Student: The target is the sulfur carrier protein ThiS from Bacteroidota, with this sequence: MKLLLNGEPIVHGDGEATLSGMLKSQKIQASRGIAIAINDEVIPKNHWEDHALKENDQILIIKATQGG

The starting antibody Fv is: VH: QVQLVESGGGVVQPGGSLRLSCAASGFTSSEADDHWVRQVPGKGLEWVAIIGYSRGRKYYADSVQGRFTISRDNSKKTLFLRMNSLRAEDTAVYYCAKEDYLKGGNAYWGQGTLVTVSS VL: DIQMTQSPSTLSASVGDRVTITCRASQGIINVLAWYQQKPGKAPKLLIYKASSLESGVPSRFSGSGSGTEFTLTITSLQPEDFATYYCQQYLFGYTFGQGTKVEIK

Predicted structure:
Amino acid sequence: MKLLLNGEPIVHGDGEATLSGMLKSQKIQASRGIAIAINDEVIPKNHWEDHALKENDQILIIKATQGG
Amino acid sequence: QVQLVESGGGVVQPGGSLRLSCAASGFTSSEADDHWVRQVPGKGLEWVAIIGYSRGRKYYADSVQGRFTISRDNSKKTLFLRMNSLRAEDTAVYYCAKEDYLKGGNAYWGQGTLVTVSS
Amino acid sequence: DIQMTQSPSTLSASVGDRVTITCRASQGIINVLAWYQQKPGKAPKLLIYKASSLESGVPSRFSGSGSGTEFTLTITSLQPEDFATYYCQQYLFGYTFGQGTKVEIK
């Protein structure tokens, strides 16, 4: 499936079609203070393993604990 | 019309086990995560556990990890909390609740069931 | 984990007053915060989700604001049915309730 990750087109075809599955395939560690938005909606961390991805989802990785 | 009803609360000795149930009725279709939240009488709310609506991923508060198990029977629209190795500090009213997956926040709650752990 | 601190713990107010309750997170949670109302012997009721979005059926005198670490629940004209305990909850990283704010008549 085609996705946008921080504005860059990617193709996700391996592993689970979930947010956590995509993070694993992209080798993104869920370190403390990282939040994720999909289509401008912040996804709580406890939802990442259950959140199904859709074609053309726009995924943004955000540092939630950083100051301005 | 929509309703959540907890059952299975009672008095149990420390180290004992108890299984809570939450029956859901009147819900037609929802993308909702199921929660257990507890409240010591006269005190604040404490989140206990969640089971995801889609893939059934389970998460627990540190205070109950390894002792409590959340589960769900979708055909009977029933949520469960199995509580093992109970301690006095587990004494509380236990609520089941449904969180709207997209919005967040627990929009639906049961009436609560009291669990008392005392010797 | 994230600590949620409410202030004040207790607030005395009269019908018609403007009431503000503050919730502070120990680290940034963007806008991923809910507010609940609870009356004695009853389950909590969701008022606000995502810091400022009003849940269906909640009177417009309730409003939420804030982002990051500081959040406010405001009741613009307190009604008799608004005397209750109010809880904030972050739900970005796990789930954590504040300790509650009791709004009392006086």

Tutor: Every structure and outcome we discuss is a computed prediction, and none comes from an experiment.

Student: Numbering each chain sequentially, with H: for heavy, L: for light and no prefix for the target, what does L:I30P + L:N31K do?

Tutor: Predicted binding is reduced. In CDR-L1, L:Ile30 rests against the target's Val42, which L:Asn31 only grazes. The edited design has no reliable pose, so its contacts are unknown. Proline may distort the loop, or lysine may sit poorly beside a hydrophobic patch.

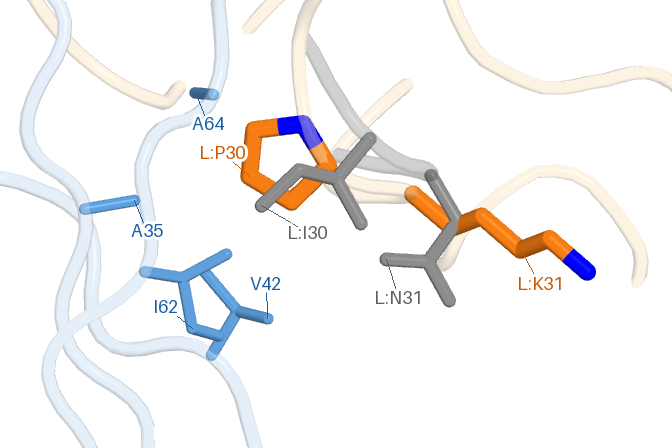
L:I30P + L:N31K near the target's Ala35, Val42, Ile62 and Ala64, overlaid on the earlier pose, with old side chains gray, new ones orange and target residues blue. Throughout, dashed lines are the polar contacts of just the one model drawn; some don't hold up in repeat predictions, and the text doesn't count them.

Student: What about H:R55G + H:Y101E?

Tutor: Predicted affinity decreases from the start. H:Arg55 in CDR-H2 has a backbone hydrogen bond to Asp50, while H:Tyr101 in CDR-H3 lies against His47 and His51 and hydrogen-bonds to the latter. No dependable pose emerges. Removing a positive charge and adding a negative one near Asp50 could be unfavorable, as could losing the ring.

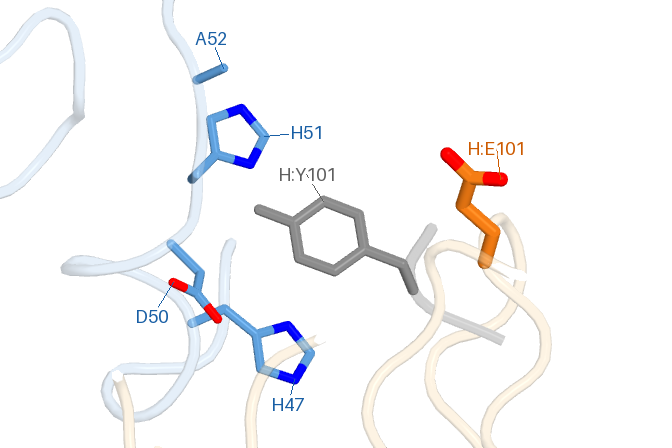
H:Y101E overlaid on the earlier pose, with the target's His47, Asp50, His51 and Ala52.

Student: And L:G28M?

Tutor: Predicted binding is essentially unchanged. L:Gly28 in CDR-L1 skims Ala64 and Thr65. Methionine settles against Ala64 and forms a backbone hydrogen bond with it, but the contacts don't explain why that brings no gain. The starting design stays the best so far.

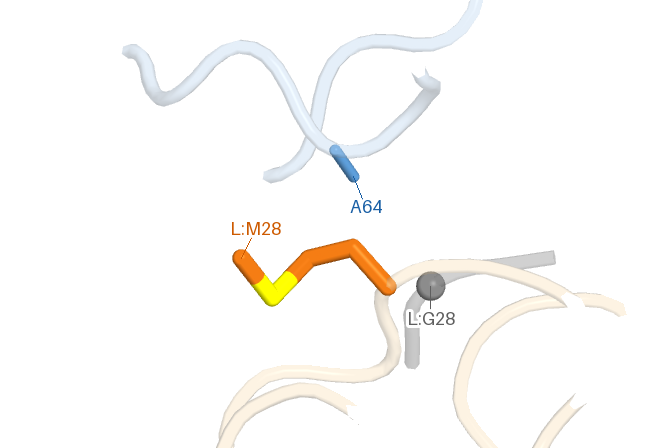
L:G28M beside the target's Ala64.

Student: How does L:L92S fare?

Tutor: It is predicted to diminish binding. L:Leu92 in CDR-L3 touches Ala35, on a target strand, and its backbone hydrogen-bonds to that of Lys45. With serine, the pose becomes uncertain. Serine could make the same backbone bond, so the lost hydrophobic bulk is the likelier cause.

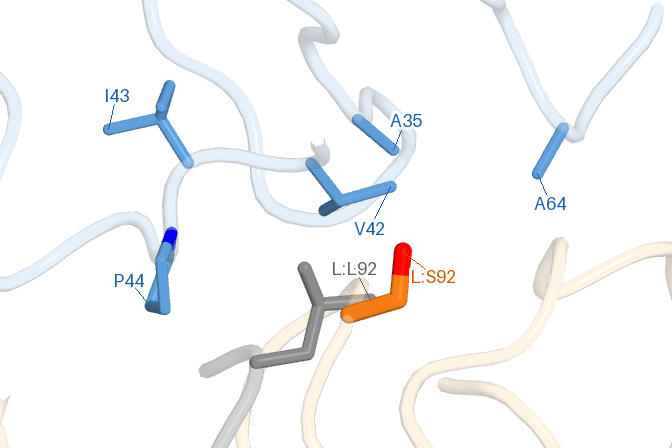
L:L92S with the target's Ala35, Val42, Ile43, Pro44 and Ala64.

Student: What happens with H:Y101F + L:G94D?

Tutor: Predicted affinity decreases, and the complex cannot be placed reliably. Phenylalanine keeps the ring of H:Tyr101 but lacks a hydroxyl to offer His51. L:Gly94 in CDR-L3 lies just within reach of Asn46, where aspartate adds bulk and charge. Either edit could be responsible.

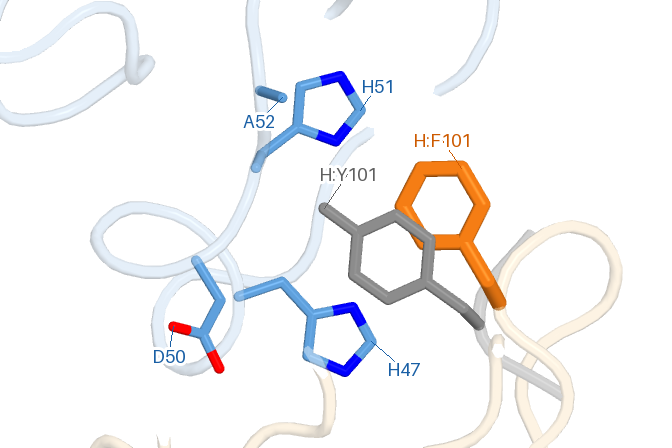
H:Y101F overlaid on the earlier pose, near the target's His47, Asp50, His51 and Ala52.

Student: And H:G56A + L:Q27R?

Tutor: This pair is predicted to diminish binding. H:Gly56 in CDR-H2 has no consistent target contact, and L:Gln27 in CDR-L1 leans on Thr65. Alanine might restrict the loop, or arginine might fit less well than glutamine, but without a trustworthy pose the cause stays open.

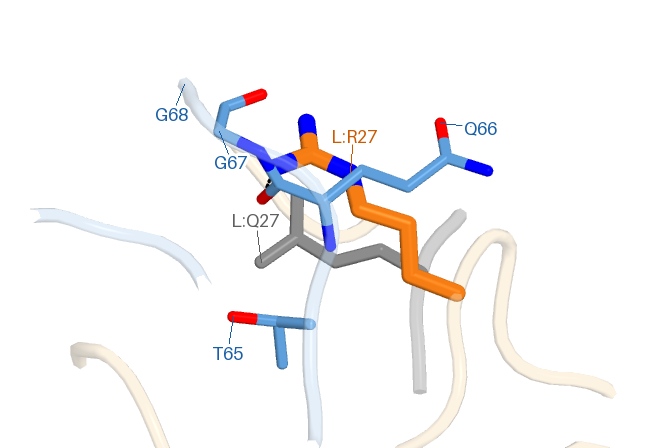
L:Q27R beside the target's Thr65, Gln66, Gly67 and Gly68.

Student: What comes of H:R55P + H:Y101F?

Tutor: Predicted binding is reduced, again with no settled pose. Proline constrains the backbone and has no amide hydrogen, which could disrupt the bond from H:Arg55 to Asp50. Phenylalanine again removes the hydroxyl near His51. Every edit of H:Tyr101 has come with another, so its own importance is unresolved.

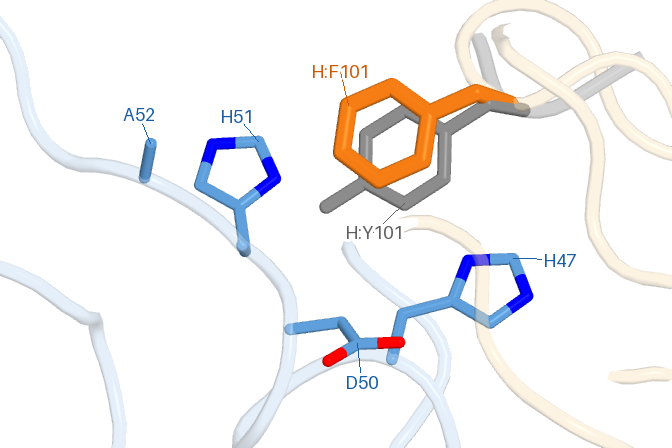
H:Y101F laid onto the earlier pose, with the target's His47, Asp50, His51 and Ala52.

Student: What does H:D33E do?

Tutor: Predicted affinity stays about level. H:Asp33 in CDR-H1 sits near Asp50, a like charge. The longer glutamate reaches His47 but keeps that repulsion, and H:Tyr101 loses its hydrogen bond to the His51 backbone. Gain and loss may cancel, and we keep the starting design.

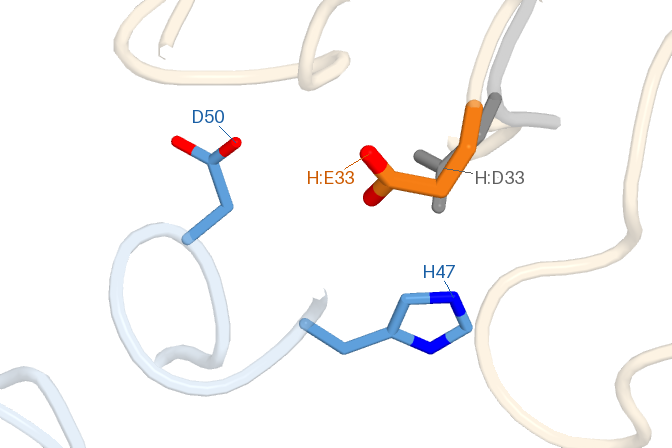
H:D33E near the target's His47 and Asp50.

Student: How about H:G104P + L:L92W?

Tutor: Predicted binding is greatly improved. L:Trp92 keeps leucine's contact with Ala35 and extends across Pro44, Lys45 and Trp48, while its backbone now bonds to Asn46 as well as Lys45. The broad indole ring seems to cover a surface that leucine only partly reached. Position H:104 in CDR-H3 has no lasting target contact before or after, though proline might stiffen the loop, so the credit cannot be divided.

Elsewhere, H:Arg55 and H:Arg57 gain salt bridges to Asp50, L:Ile30 reaches Ala35, and H:Asp33 is no longer close to Asp50. H:Ser54 loses its contact with Asp50, and H:Glu99 its hydrogen bond to His47. Both edits carry forward in the best design so far.

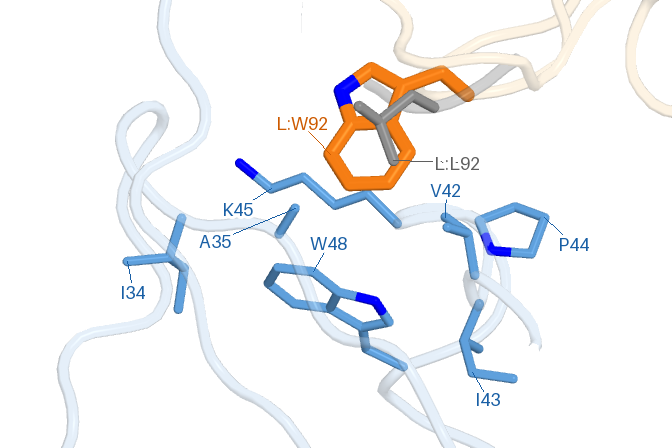
L:L92W with the target's Ile34, Ala35, Val42, Ile43, Pro44, Lys45 and Trp48.

Student: On that design, what does L:K50G do?

Tutor: Predicted affinity decreases sharply. L:Lys50 in CDR-L2 forms a salt bridge with Glu41 on a target loop, and glycine makes no stable contact in its place. As this is a lone edit, it is good evidence that the charge pair matters, though glycine may also loosen the loop.

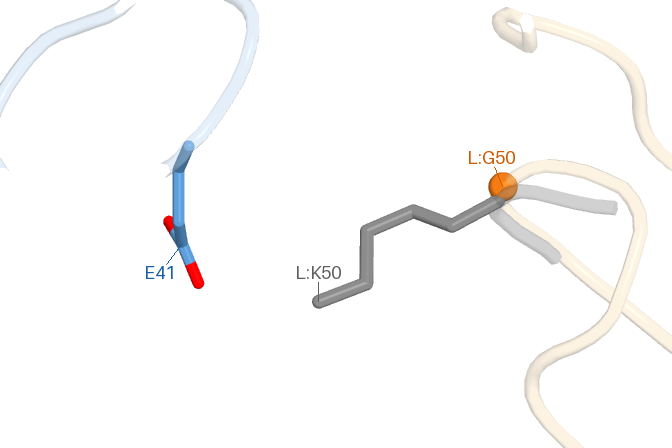
L:K50G beside the target's Glu41.

Student: And H:R55Y + L:W92T?

Tutor: Predicted binding is much reduced against the best design so far, and the pose is unreliable. H:Arg55 has salt bridges to Glu16 and Asp50, which neutral tyrosine cannot make. Threonine is too small to span the surface from Ala35 to Trp48 as L:Trp92 does. Both losses plausibly contribute.

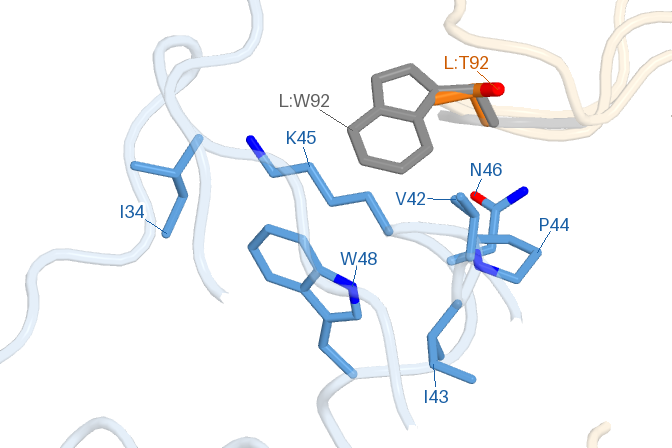
L:W92T overlaid on the earlier pose, with the target's Ile34, Val42, Pro44, Lys45, Asn46 and Trp48.

Student: What about H:S29F + L:W92L?

Tutor: These edits are predicted to diminish binding greatly, leaving no convincing pose. H:Ser29 in CDR-H1 has no regular target contact, while leucine gives up the indole's reach over Pro44, Lys45 and Trp48. Since H:Pro104 is still present, this hints that tryptophan drove the earlier gain, but the bulky phenylalanine could do harm of its own.

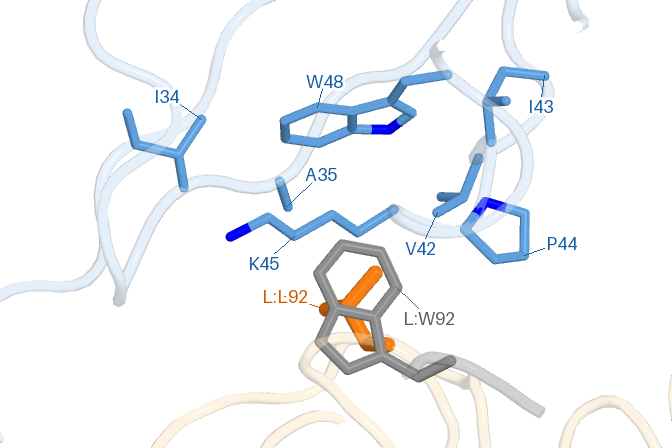
L:W92L with the target's Ile34, Ala35, Val42, Pro44, Lys45 and Trp48.

Student: How does H:G52R fare?

Tutor: It is predicted to boost binding. H:Gly52 in CDR-H2 has no persistent contact, whereas arginine lies along His47 and forms a salt bridge with Asp50. H:Arg55 and H:Arg57 give up their bridges to Asp50, and H:Tyr101 loses a hydrogen bond to His51. The new arginine may simply be better placed, combining charge pairing with close contact. It joins the best design so far.

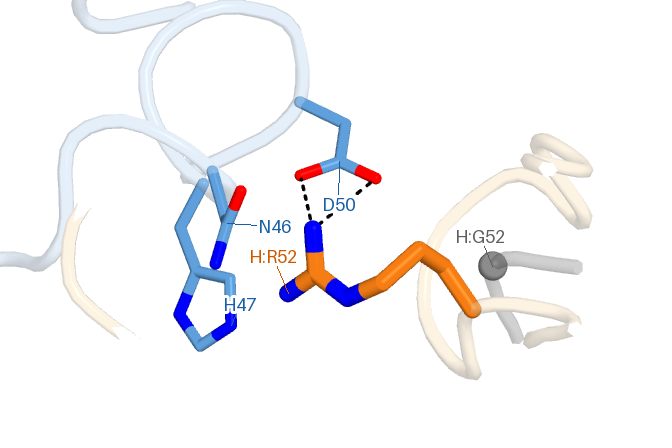
H:G52R with the target's Asn46, His47 and Asp50.

Student: What happens with H:R55V + L:Y95N?

Tutor: Predicted affinity decreases steeply. H:Arg55 still rests on Asp50, and L:Tyr95 in CDR-L3 on Asn46. The shorter valine and asparagine hardly reach those partners, and added contact between H:Arg52 and Asp50 does not compensate. Lost coverage is a reasonable explanation, though neither edit is isolated.

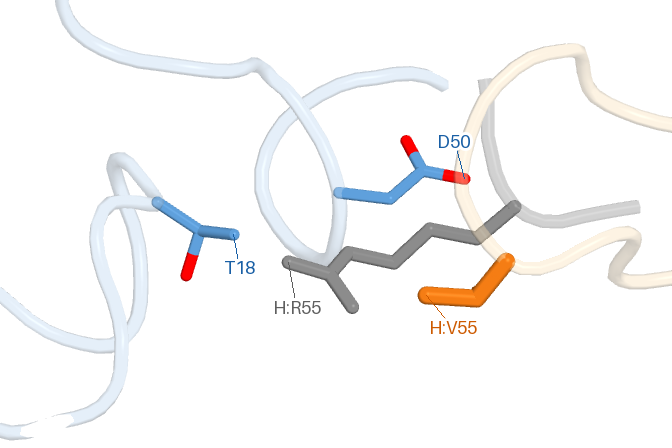
H:R55V near the target's Thr18 and Asp50.

Student: And H:Y59M + L:I29V?

Tutor: Predicted binding is improved over the best design so far. In CDR-H2, H:Tyr59 hydrogen-bonds to Glu49, and methionine trades that for contact with Asn46. H:Arg57 gains a hydrogen bond to the Asn46 backbone, and L:Trp92 regains contact with Ala35. The flexible methionine may let its neighbors settle more closely. Position L:29 in CDR-L1 has no sustained target contact either way, but valine could adjust the loop from within. Both edits are kept.

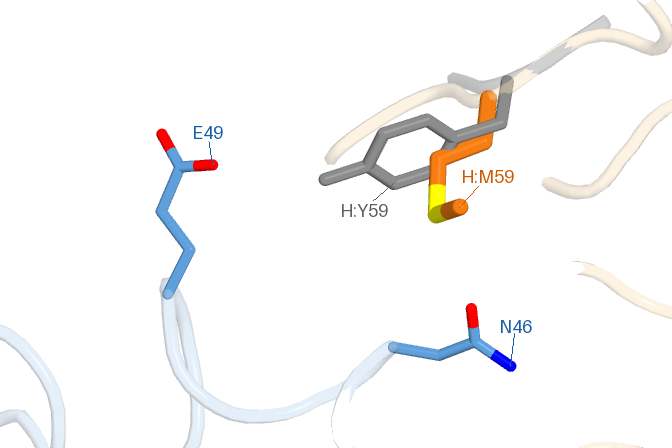
H:Y59M beside the target's Asn46 and Glu49.

Student: Which design is best overall?

Tutor: The one carrying H:G52R + H:Y59M + H:G104P + L:I29V + L:L92W. Its predicted binding is greatly improved over the start, and its interface is modelled with confidence. Its sequence is: VH: QVQLVESGGGVVQPGGSLRLSCAASGFTSSEADDHWVRQVPGKGLEWVAIIRYSRGRKMYADSVQGRFTISRDNSKKTLFLRMNSLRAEDTAVYYCAKEDYLKPGNAYWGQGTLVTVSS VL: DIQMTQSPSTLSASVGDRVTITCRASQGVINVLAWYQQKPGKAPKLLIYKASSLESGVPSRFSGSGSGTEFTLTITSLQPEDFATYYCQQYWFGYTFGQGTKVEIK

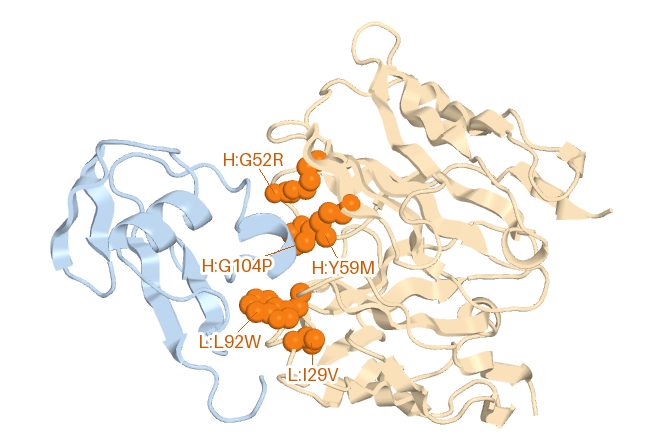
The whole final complex, with the target pale blue, the binder pale orange and side chains that differ from the start as orange spheres.

Student: So what does this target want from a binder?

Tutor: The predictions favor a large aromatic side chain at L:92, covering Ala35, Pro44, Lys45 and Trp48 while its backbone bonds to Lys45 and Asn46. Around it, the modelled interface has hydrophobic L:Ile30 on Ala35 and Val42, L:Val32 and L:Tyr91 on Pro44, L:Phe93 on Lys45, and L:Tyr95 and H:Met59 enclosing Asn46.

They also favor long, positive side chains facing the target's acids: L:Lys50 for Glu41, H:Arg52 for Asp50 and H:Arg57 for Glu49. Single edits support the first two directly.

They argue against small side chains at L:92 and against removing L:Lys50. More tentatively, since the evidence comes from paired edits, avoid replacing H:Arg55, shortening L:Tyr95 or putting proline at L:30. Extra contact alone, as at L:28 or H:33, brings no predicted gain.